User: My target is CutA, the divalent-cation tolerance protein. Where does my nanobody sit on it?

Target sequence: MNEDYIMVLCSAPDSTEAENIAEQILEQKLAACITMQPNVYSFYHWHGEVQKDREVLMMIKTRGQLFDELNQAIKRMHSYETPEIIALPVKDGDRQYLSWIDQVT

Starting nanobody: QVQLQESGGGLVQAGGSLRLSCAASGSTSRIKFTGWYRQAPGKEREQVAGIYDSDIIVYADSVKGRFTISRDNDTVYLQMNSLKPEDTAVYYCAARLRSEIGGGYENLYWGQGTQVTVSS

Predicted starting complex, target first:
């Protein structure tokens, strides 16, 4: 990932798994902050039908250069073999906040 | 499908130790995560410890340094040392199986629970 800062979106099946992942990636300094939104409904195609799941959305703030290692750490813990892990570039942010991301990762 | 059977609960004095066992049967090769949870009267069920198929281990802050989770084949153990009255609860074993995205995930498979009572 070439962006200086990214927000990574990752869906987890419940709060327990989301919290386990969050604690581990923070401990490994792969993320500065994880904000979680519980009670998210994901609608998607599966075998020609629309499925609906209740999940927890994780919004992970980190440095772009950490994406590959972060991705692997999440996959080692996530219940899905191919979990939703998508990086969005941070176009701009408060300078002190972004500097803090560098300091804690 | 998996079935989980807990054992090792009981009555113990504060400061004592207990070892809980969770024996899994069925589709055990698909297990991604096995965890110990507890529920005290009037409280919500909380994760105490867990172990992933990758050997990643997690603990709740309230038990770090006192409890140790381990796995041998299809049995997961929780060694509970320096027990406190606050550890009194029904302890449950639970497992999550691997899933492919798009097929949905399976809910946690739960054991029936084992009572742990720590007297002061």
């Amino acid at each position: 990932m070439n962006e200086d800062y990214i927000m990574v979106l990752c869906s987890a099946p419940d709060s327990t798994e989301a919290e386990n992942i969050a604690e581990q990636i923070l401990e490994q300094k792969l993320a500065a902050c994880i904000t979680m939104q519980p009670n998210v409904y994901s609608f998607y195609h599966w075998h020609g039908e629309v499925q609906k799941d209740r999940e927890v959305l994780m919004m992970i703030k980190t440095r772009g250069q950490l994406f590959d290692e972060l991705n692997q750490a999440i996959k080692r813990m996530h219940s899905y073999e191919t979990p939703e892990i998508i990086a969005l570039p941070v176009k701009d942010g408060d300078r002190q906040y972004l500097s803090w991301i560098d300091q804690v990762t | 499908q998996v079935q989980l059977q807990e054992s090792g609960g009981g009555l113990v004095q504060a400061g004592g130790s207990l070892r809980l066992s969770c024996a899994a049967s069925g589709s055990t090769s698909r297990i991604k995560f096995t965890g110990w949870y507890r529920q005290a009267p009037g409280k919500e069920r909380e994760q105490v410890a867990g172990i992933y198929d990758s050997d990643i281990i997690v603990y709740a802050d309230s038990v770090k340094g006192r409890f140790t989770i381990s796995r041998d084949n299809d049995t997961v153990y929780l060694q509970m040392n320096s027990l406190k009255p606050e550890d009194t609860a029904v302890y449950y074993c639970a497992a999550r199986l691997r899933s492919e995205i798009g097929g949905g995930y399976e809910n946690l498979y739960w054991g029936q629970g084992t009572q742990v009572t720590v007297s002061s």

Expert: The site spans the target's helix around T16 and N20, the stretch from R76 to T82, and nearby strands. Binder CDR2 and framework residues meet the helix, while CDR3 runs along target S79 and E81. Numbering is sequential along each chain, with no antibody scheme. Every structure and binding effect here is computed, not measured.

User: Does the binder mutant G103R bind more tightly than the starting design?

Expert: Yes, it is predicted to bind far more tightly. The CDR3 glycine only grazes target Y44. Arginine lies against target W46 and hydrogen-bonds to Q51, while its backbone bonds to target Y44 and D53, probably anchoring the loop to these strands. This mutant becomes the running best.

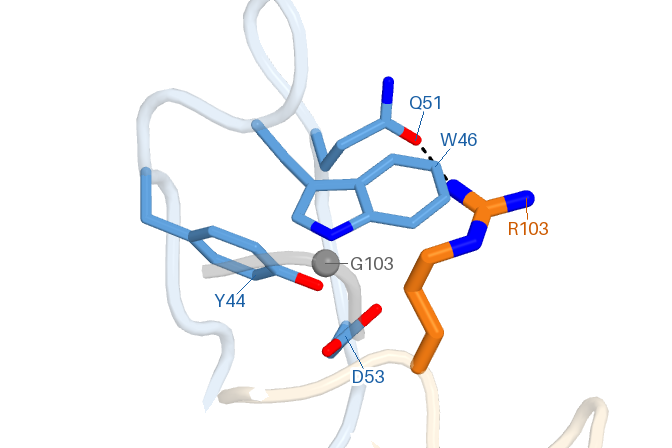
G103R near target Y44, W46, Q51 and D53, with the old residue gray, the new one orange and the target blue. In every panel, a dashed line is a polar contact in that particular model; the description keeps to bonds found in a majority of the models.

User: Is Y52H with R96S worth synthesizing for tighter binding?

Expert: No, it is predicted to bind much worse. Binder Y52 in CDR2 hydrogen-bonds to target N20 and touches M77. R96 in CDR3 rests against target P13 and S79 and forms salt bridges with D14 and E17. The mutant has no reliable pose, and either replacement could be responsible.

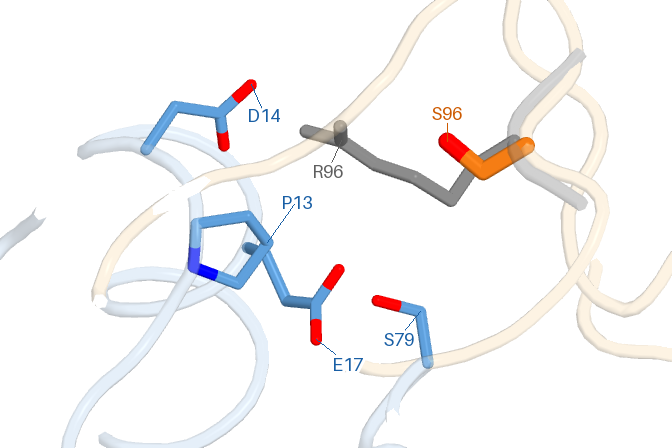
R96S overlaid on the earlier pose, near target P13, D14, E17 and S79.

User: If the running best acquires R96I, R103G and Y105S, which way does binding move?

Expert: Sharply downward in the prediction, with no dependable pose. Isoleucine cannot pair with target D14 and E17, and glycine gives up the side-chain contacts with target W46 and Q51. Binder Y105 only skims the target, so the arginines are likelier suspects.

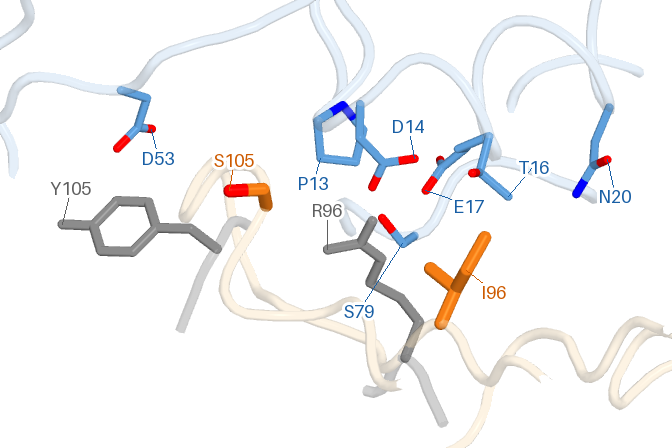
R96I and Y105S with target P13, D14, E17, D53 and S79.

User: Say we engineer in F33Y and I101M. Gain, loss or no real change?

Expert: A predicted gain, and both join the running best. Position 33 in CDR1 stays peripheral, brushing target T16 as well as N20. In CDR3, methionine keeps isoleucine's contacts with target W46 and T82 but loses Y44. These contacts do not explain the improvement.

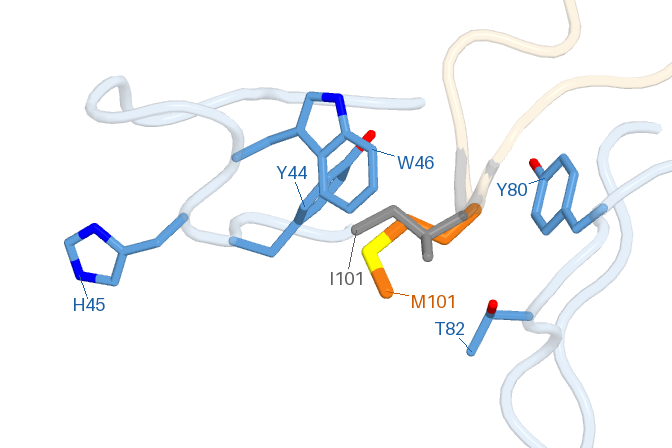
I101M among target Y44, W46 and T82.

User: Does the R98S, E100P, R103G mutant bind more tightly than the running best?

Expert: No, less tightly, according to the prediction. Binder position 98 loses its salt bridge to target E81. Proline preserves glutamate's contact with target W46 and backbone bonds to E81 and T82, and glycine keeps the backbone bond to target D53. Removing either arginine might account for the decline.

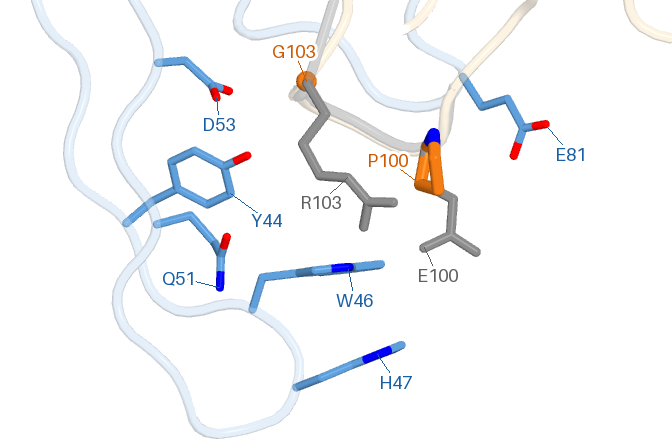
E100P and R103G near target Y44, W46, D53 and E81.

User: Is S99V with E100P and Y105S worth making?

Expert: Likely yes, as predicted binding improves, and all three are carried forward. Valine keeps serine's backbone bonds to target S79 and E81 and adds contact with Y80. Proline retains its predecessor's contacts and may stiffen CDR3, while S105 has no consistent partner. The credit cannot be divided, but the gain comes despite binder R98 losing its bridge to target E81.

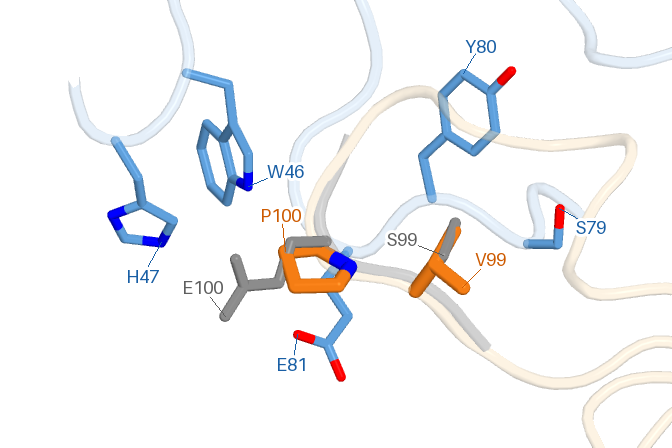
S99V and E100P beside target W46, S79, Y80 and E81.

User: Where would R96I, R98S and M101I take binding?

Expert: Far downward, most likely, since the model finds no convincing pose. Binder R98 now only brushes the target, and M101, which touches target W46, reverts to a residue tolerated earlier. That points toward losing R96's salt bridges, though this mutant does not isolate it.

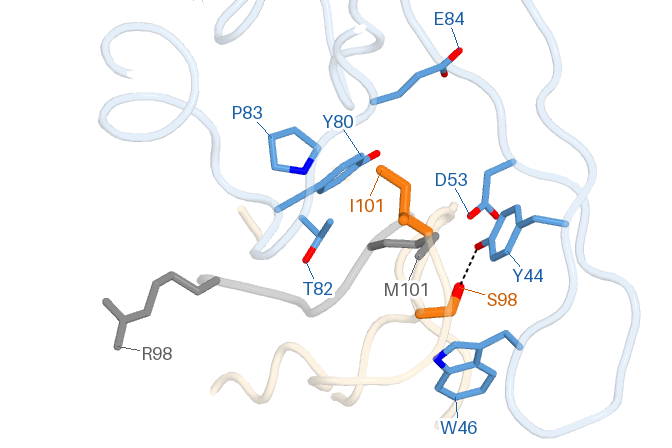
M101I and R98S with target Y44, W46, Y80 and T82.

User: Y52F with G102T: gain, loss or no change?

Expert: A predicted loss. Phenylalanine touches target N20 and M77 but lacks the hydroxyl that bonded to N20. Threonine turns glycine's glancing contacts into packing against target Y44 and Y80, with a hydrogen bond to Y44. Meanwhile binder Q47 leaves target T16, and binder V58 shifts from N20 to Q24. A looser hold on the helix may outweigh the new contacts.

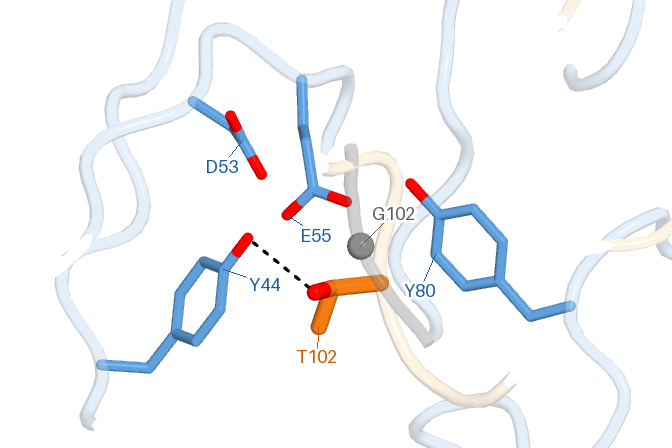
G102T near target Y44, D53, E55 and Y80.

User: Do D53E and R103H tighten binding?

Expert: No, predicted binding is far weaker. Binder position 53 in CDR2 loses its faint contact with target R76. Histidine meets target Y44, E55 and E84, bonding to E55, but lacks the earlier backbone bonds to target Y44 and D53. Binder K32 and P100 also lose bonds to the backbone of target R76 and E81, respectively. New contacts, including binder R98's restored salt bridge, apparently cannot offset this rearrangement.

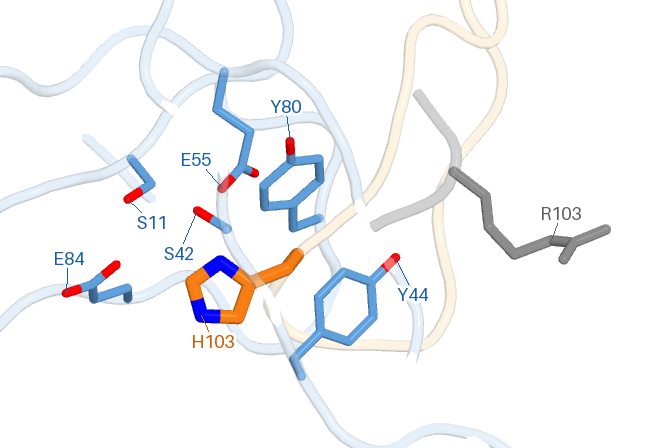
R103H near target Y44, E55 and E84, with the old binder overlaid on the new pose.

User: Is the R30G, D53W, G104K mutant worth synthesizing?

Expert: No, it is expected to bind worse. Binder position 30 loses a marginal contact with target E81, and position 104 stays peripheral. Tryptophan settles against target R76 and M77, but binder K32 leaves M77 and switches its hydrogen bond from R76 to H78. Binder P100 loses its bond to target E81. The bulky ring may be displacing useful contacts.

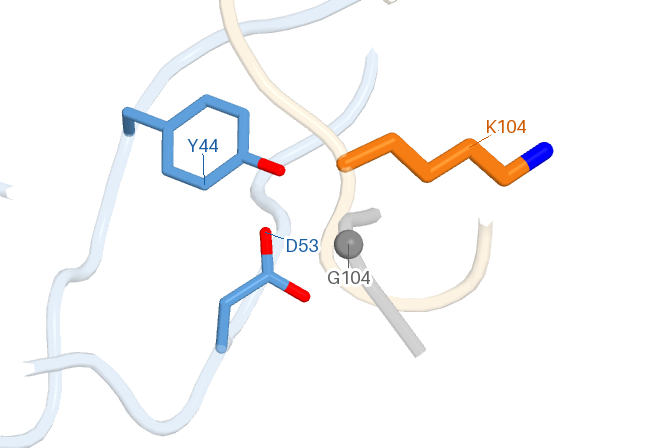
G104K near target Y44 and D53, with the old binder overlaid on the new pose.

User: Which way does binding go with L97K, V99L and G102L?

Expert: Steeply down, by the prediction, and no trustworthy pose emerges. Binder L97 only grazes target S79, but V99 bonds to the target backbone and G102 lies close to target Y44 and Y80. Larger side chains could crowd CDR3 out of place, although no single cause is established.

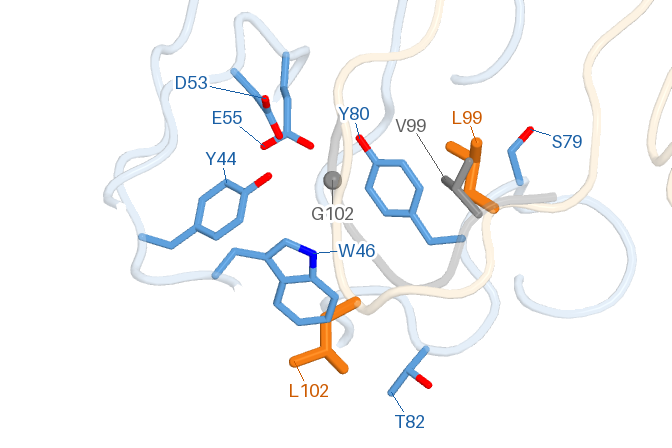
V99L and G102L with target Y44, D53, E55, S79 and Y80.

User: Suppose we introduce L108Y. Gain or loss, or neither?

Expert: A loss in predicted binding. This CDR3 leucine skims target D14, and tyrosine skims D14 and T16. Such light contacts leave the decline unexplained.

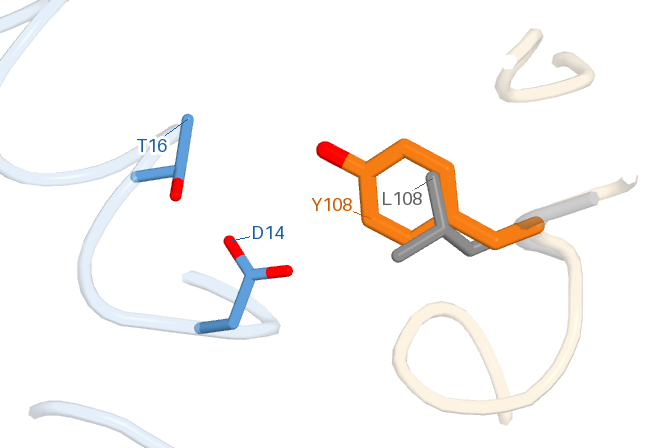
L108Y beside target D14 and T16.

User: Does R96D bind more tightly than the running best?

Expert: No, far less tightly in the model, which cannot place it reliably. Aspartate removes the salt bridges and would put a negative charge beside acidic target D14 and E17. As a lone replacement, it shows that the prediction depends heavily on position 96.

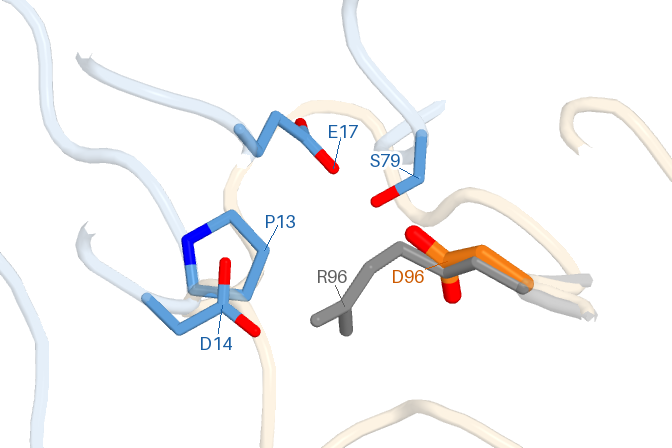
R96D overlaid on the earlier pose, near target P13, D14, E17 and S79.

User: Is V99T worth making?

Expert: Probably not, as predicted binding is about unchanged. Threonine keeps the backbone bonds to target S79 and E81, though the Y80 contact goes, as does binder R103's bond to target Y44. Its valine-like shape may suffice to hold the backbone in place. Valine stays.

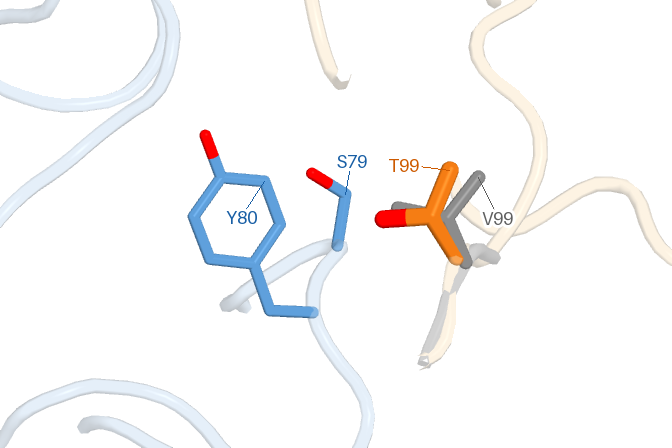
V99T beside target S79 and Y80.

User: In which direction would V58D move binding?

Expert: Strongly downward, the model predicts. This CDR2 valine rests against target N20, whereas aspartate hydrogen-bonds to Q24. Binder Q47, Y52 and I56 lose interactions with target T16, N20 and M77, respectively, while binder G102 gains a backbone bond to target Y44. A charge in this snug patch probably unsettles its neighbours.

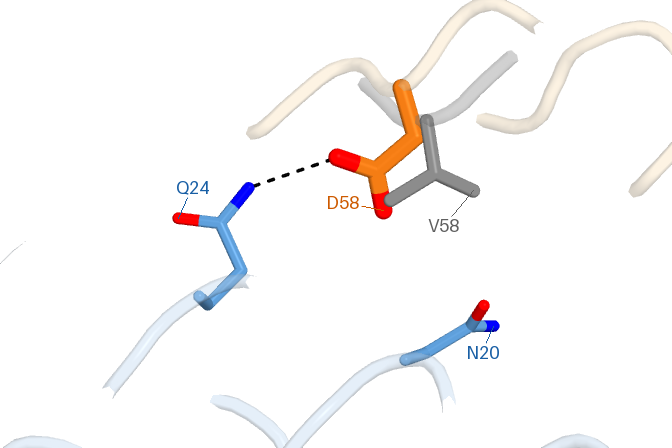
V58D near target N20 and Q24.

User: And R98L: gain, loss or no real change?

Expert: No real change is predicted, so arginine stays. It only brushes target S79 and E81, while leucine makes fuller contact with both and with Y80. The position seems not to need a charge, and the extra packing brings no evident benefit.

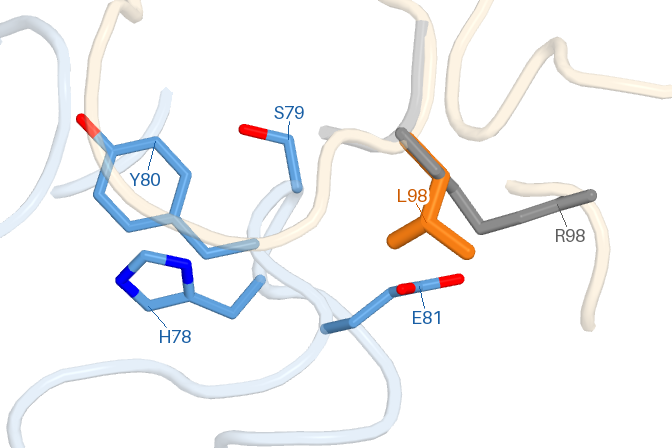
R98L alongside target S79, Y80 and E81.

User: Does R96S on its own bind more tightly?

Expert: No, predicted binding is much weaker, with no credible pose. Serine is short and neutral, so it cannot replace the salt bridges to target D14 and E17 and is unlikely to cover P13 and S79. Losing arginine is thus damaging even without reversing the charge.

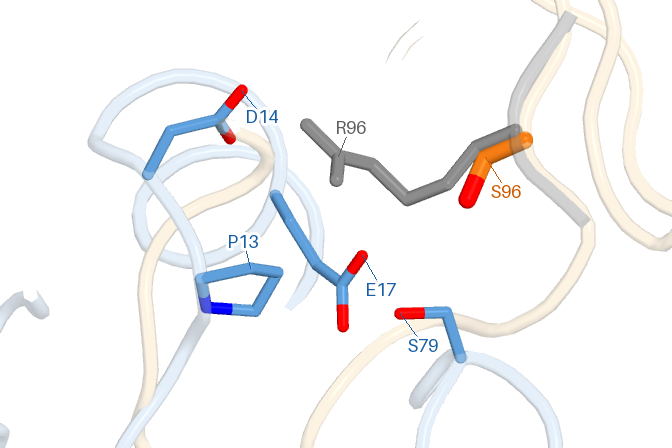
R96S overlaid on the running best's pose, near target P13, D14, E17 and S79.

User: Which design is best overall?

Expert: The one carrying F33Y, S99V, E100P, I101M, G103R and Y105S. It has a confidently modelled interface and is predicted to bind far better than the start.

Final nanobody: QVQLQESGGGLVQAGGSLRLSCAASGSTSRIKYTGWYRQAPGKEREQVAGIYDSDIIVYADSVKGRFTISRDNDTVYLQMNSLKPEDTAVYYCAARLRVPMGRGSENLYWGQGTQVTVSS

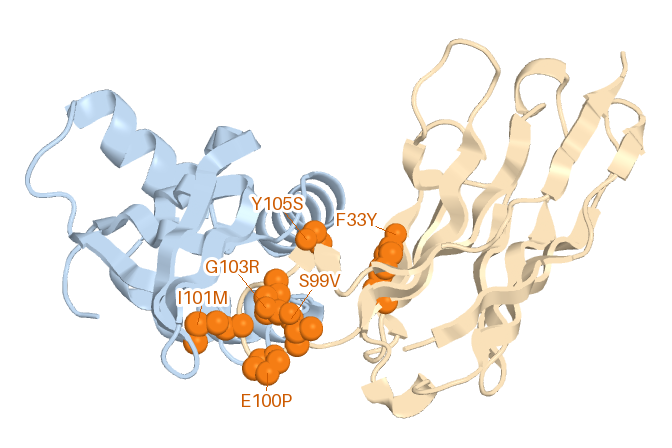
The final complex, with the target pale blue, the binder pale orange and the changed side chains as orange spheres.

User: What does this target want from a binder?

Expert: The predictions favor a long, positive side chain at binder position 96, facing target D14 and E17, and arginine at 103, by the strands bearing target Y44 and D53. Between them, they favor CDR3 backbone bonds to target S79, E81 and T82, with valine or threonine at 99, and P100 and M101 against target W46. Position 98 accepts arginine or leucine.

At the helix, they favor a small nonpolar residue at binder position 58 and the hydrogen bonds from binder Y52 and Q47 to target N20, with binder K32 holding the backbone of target R76 nearby. Avoid removing R96, putting aspartate at 58 or tyrosine at 108. Be wary of enlarging binder positions 53 and 102, although those replacements appear only in combinations. Added contacts do not appear to help when they displace the existing anchors.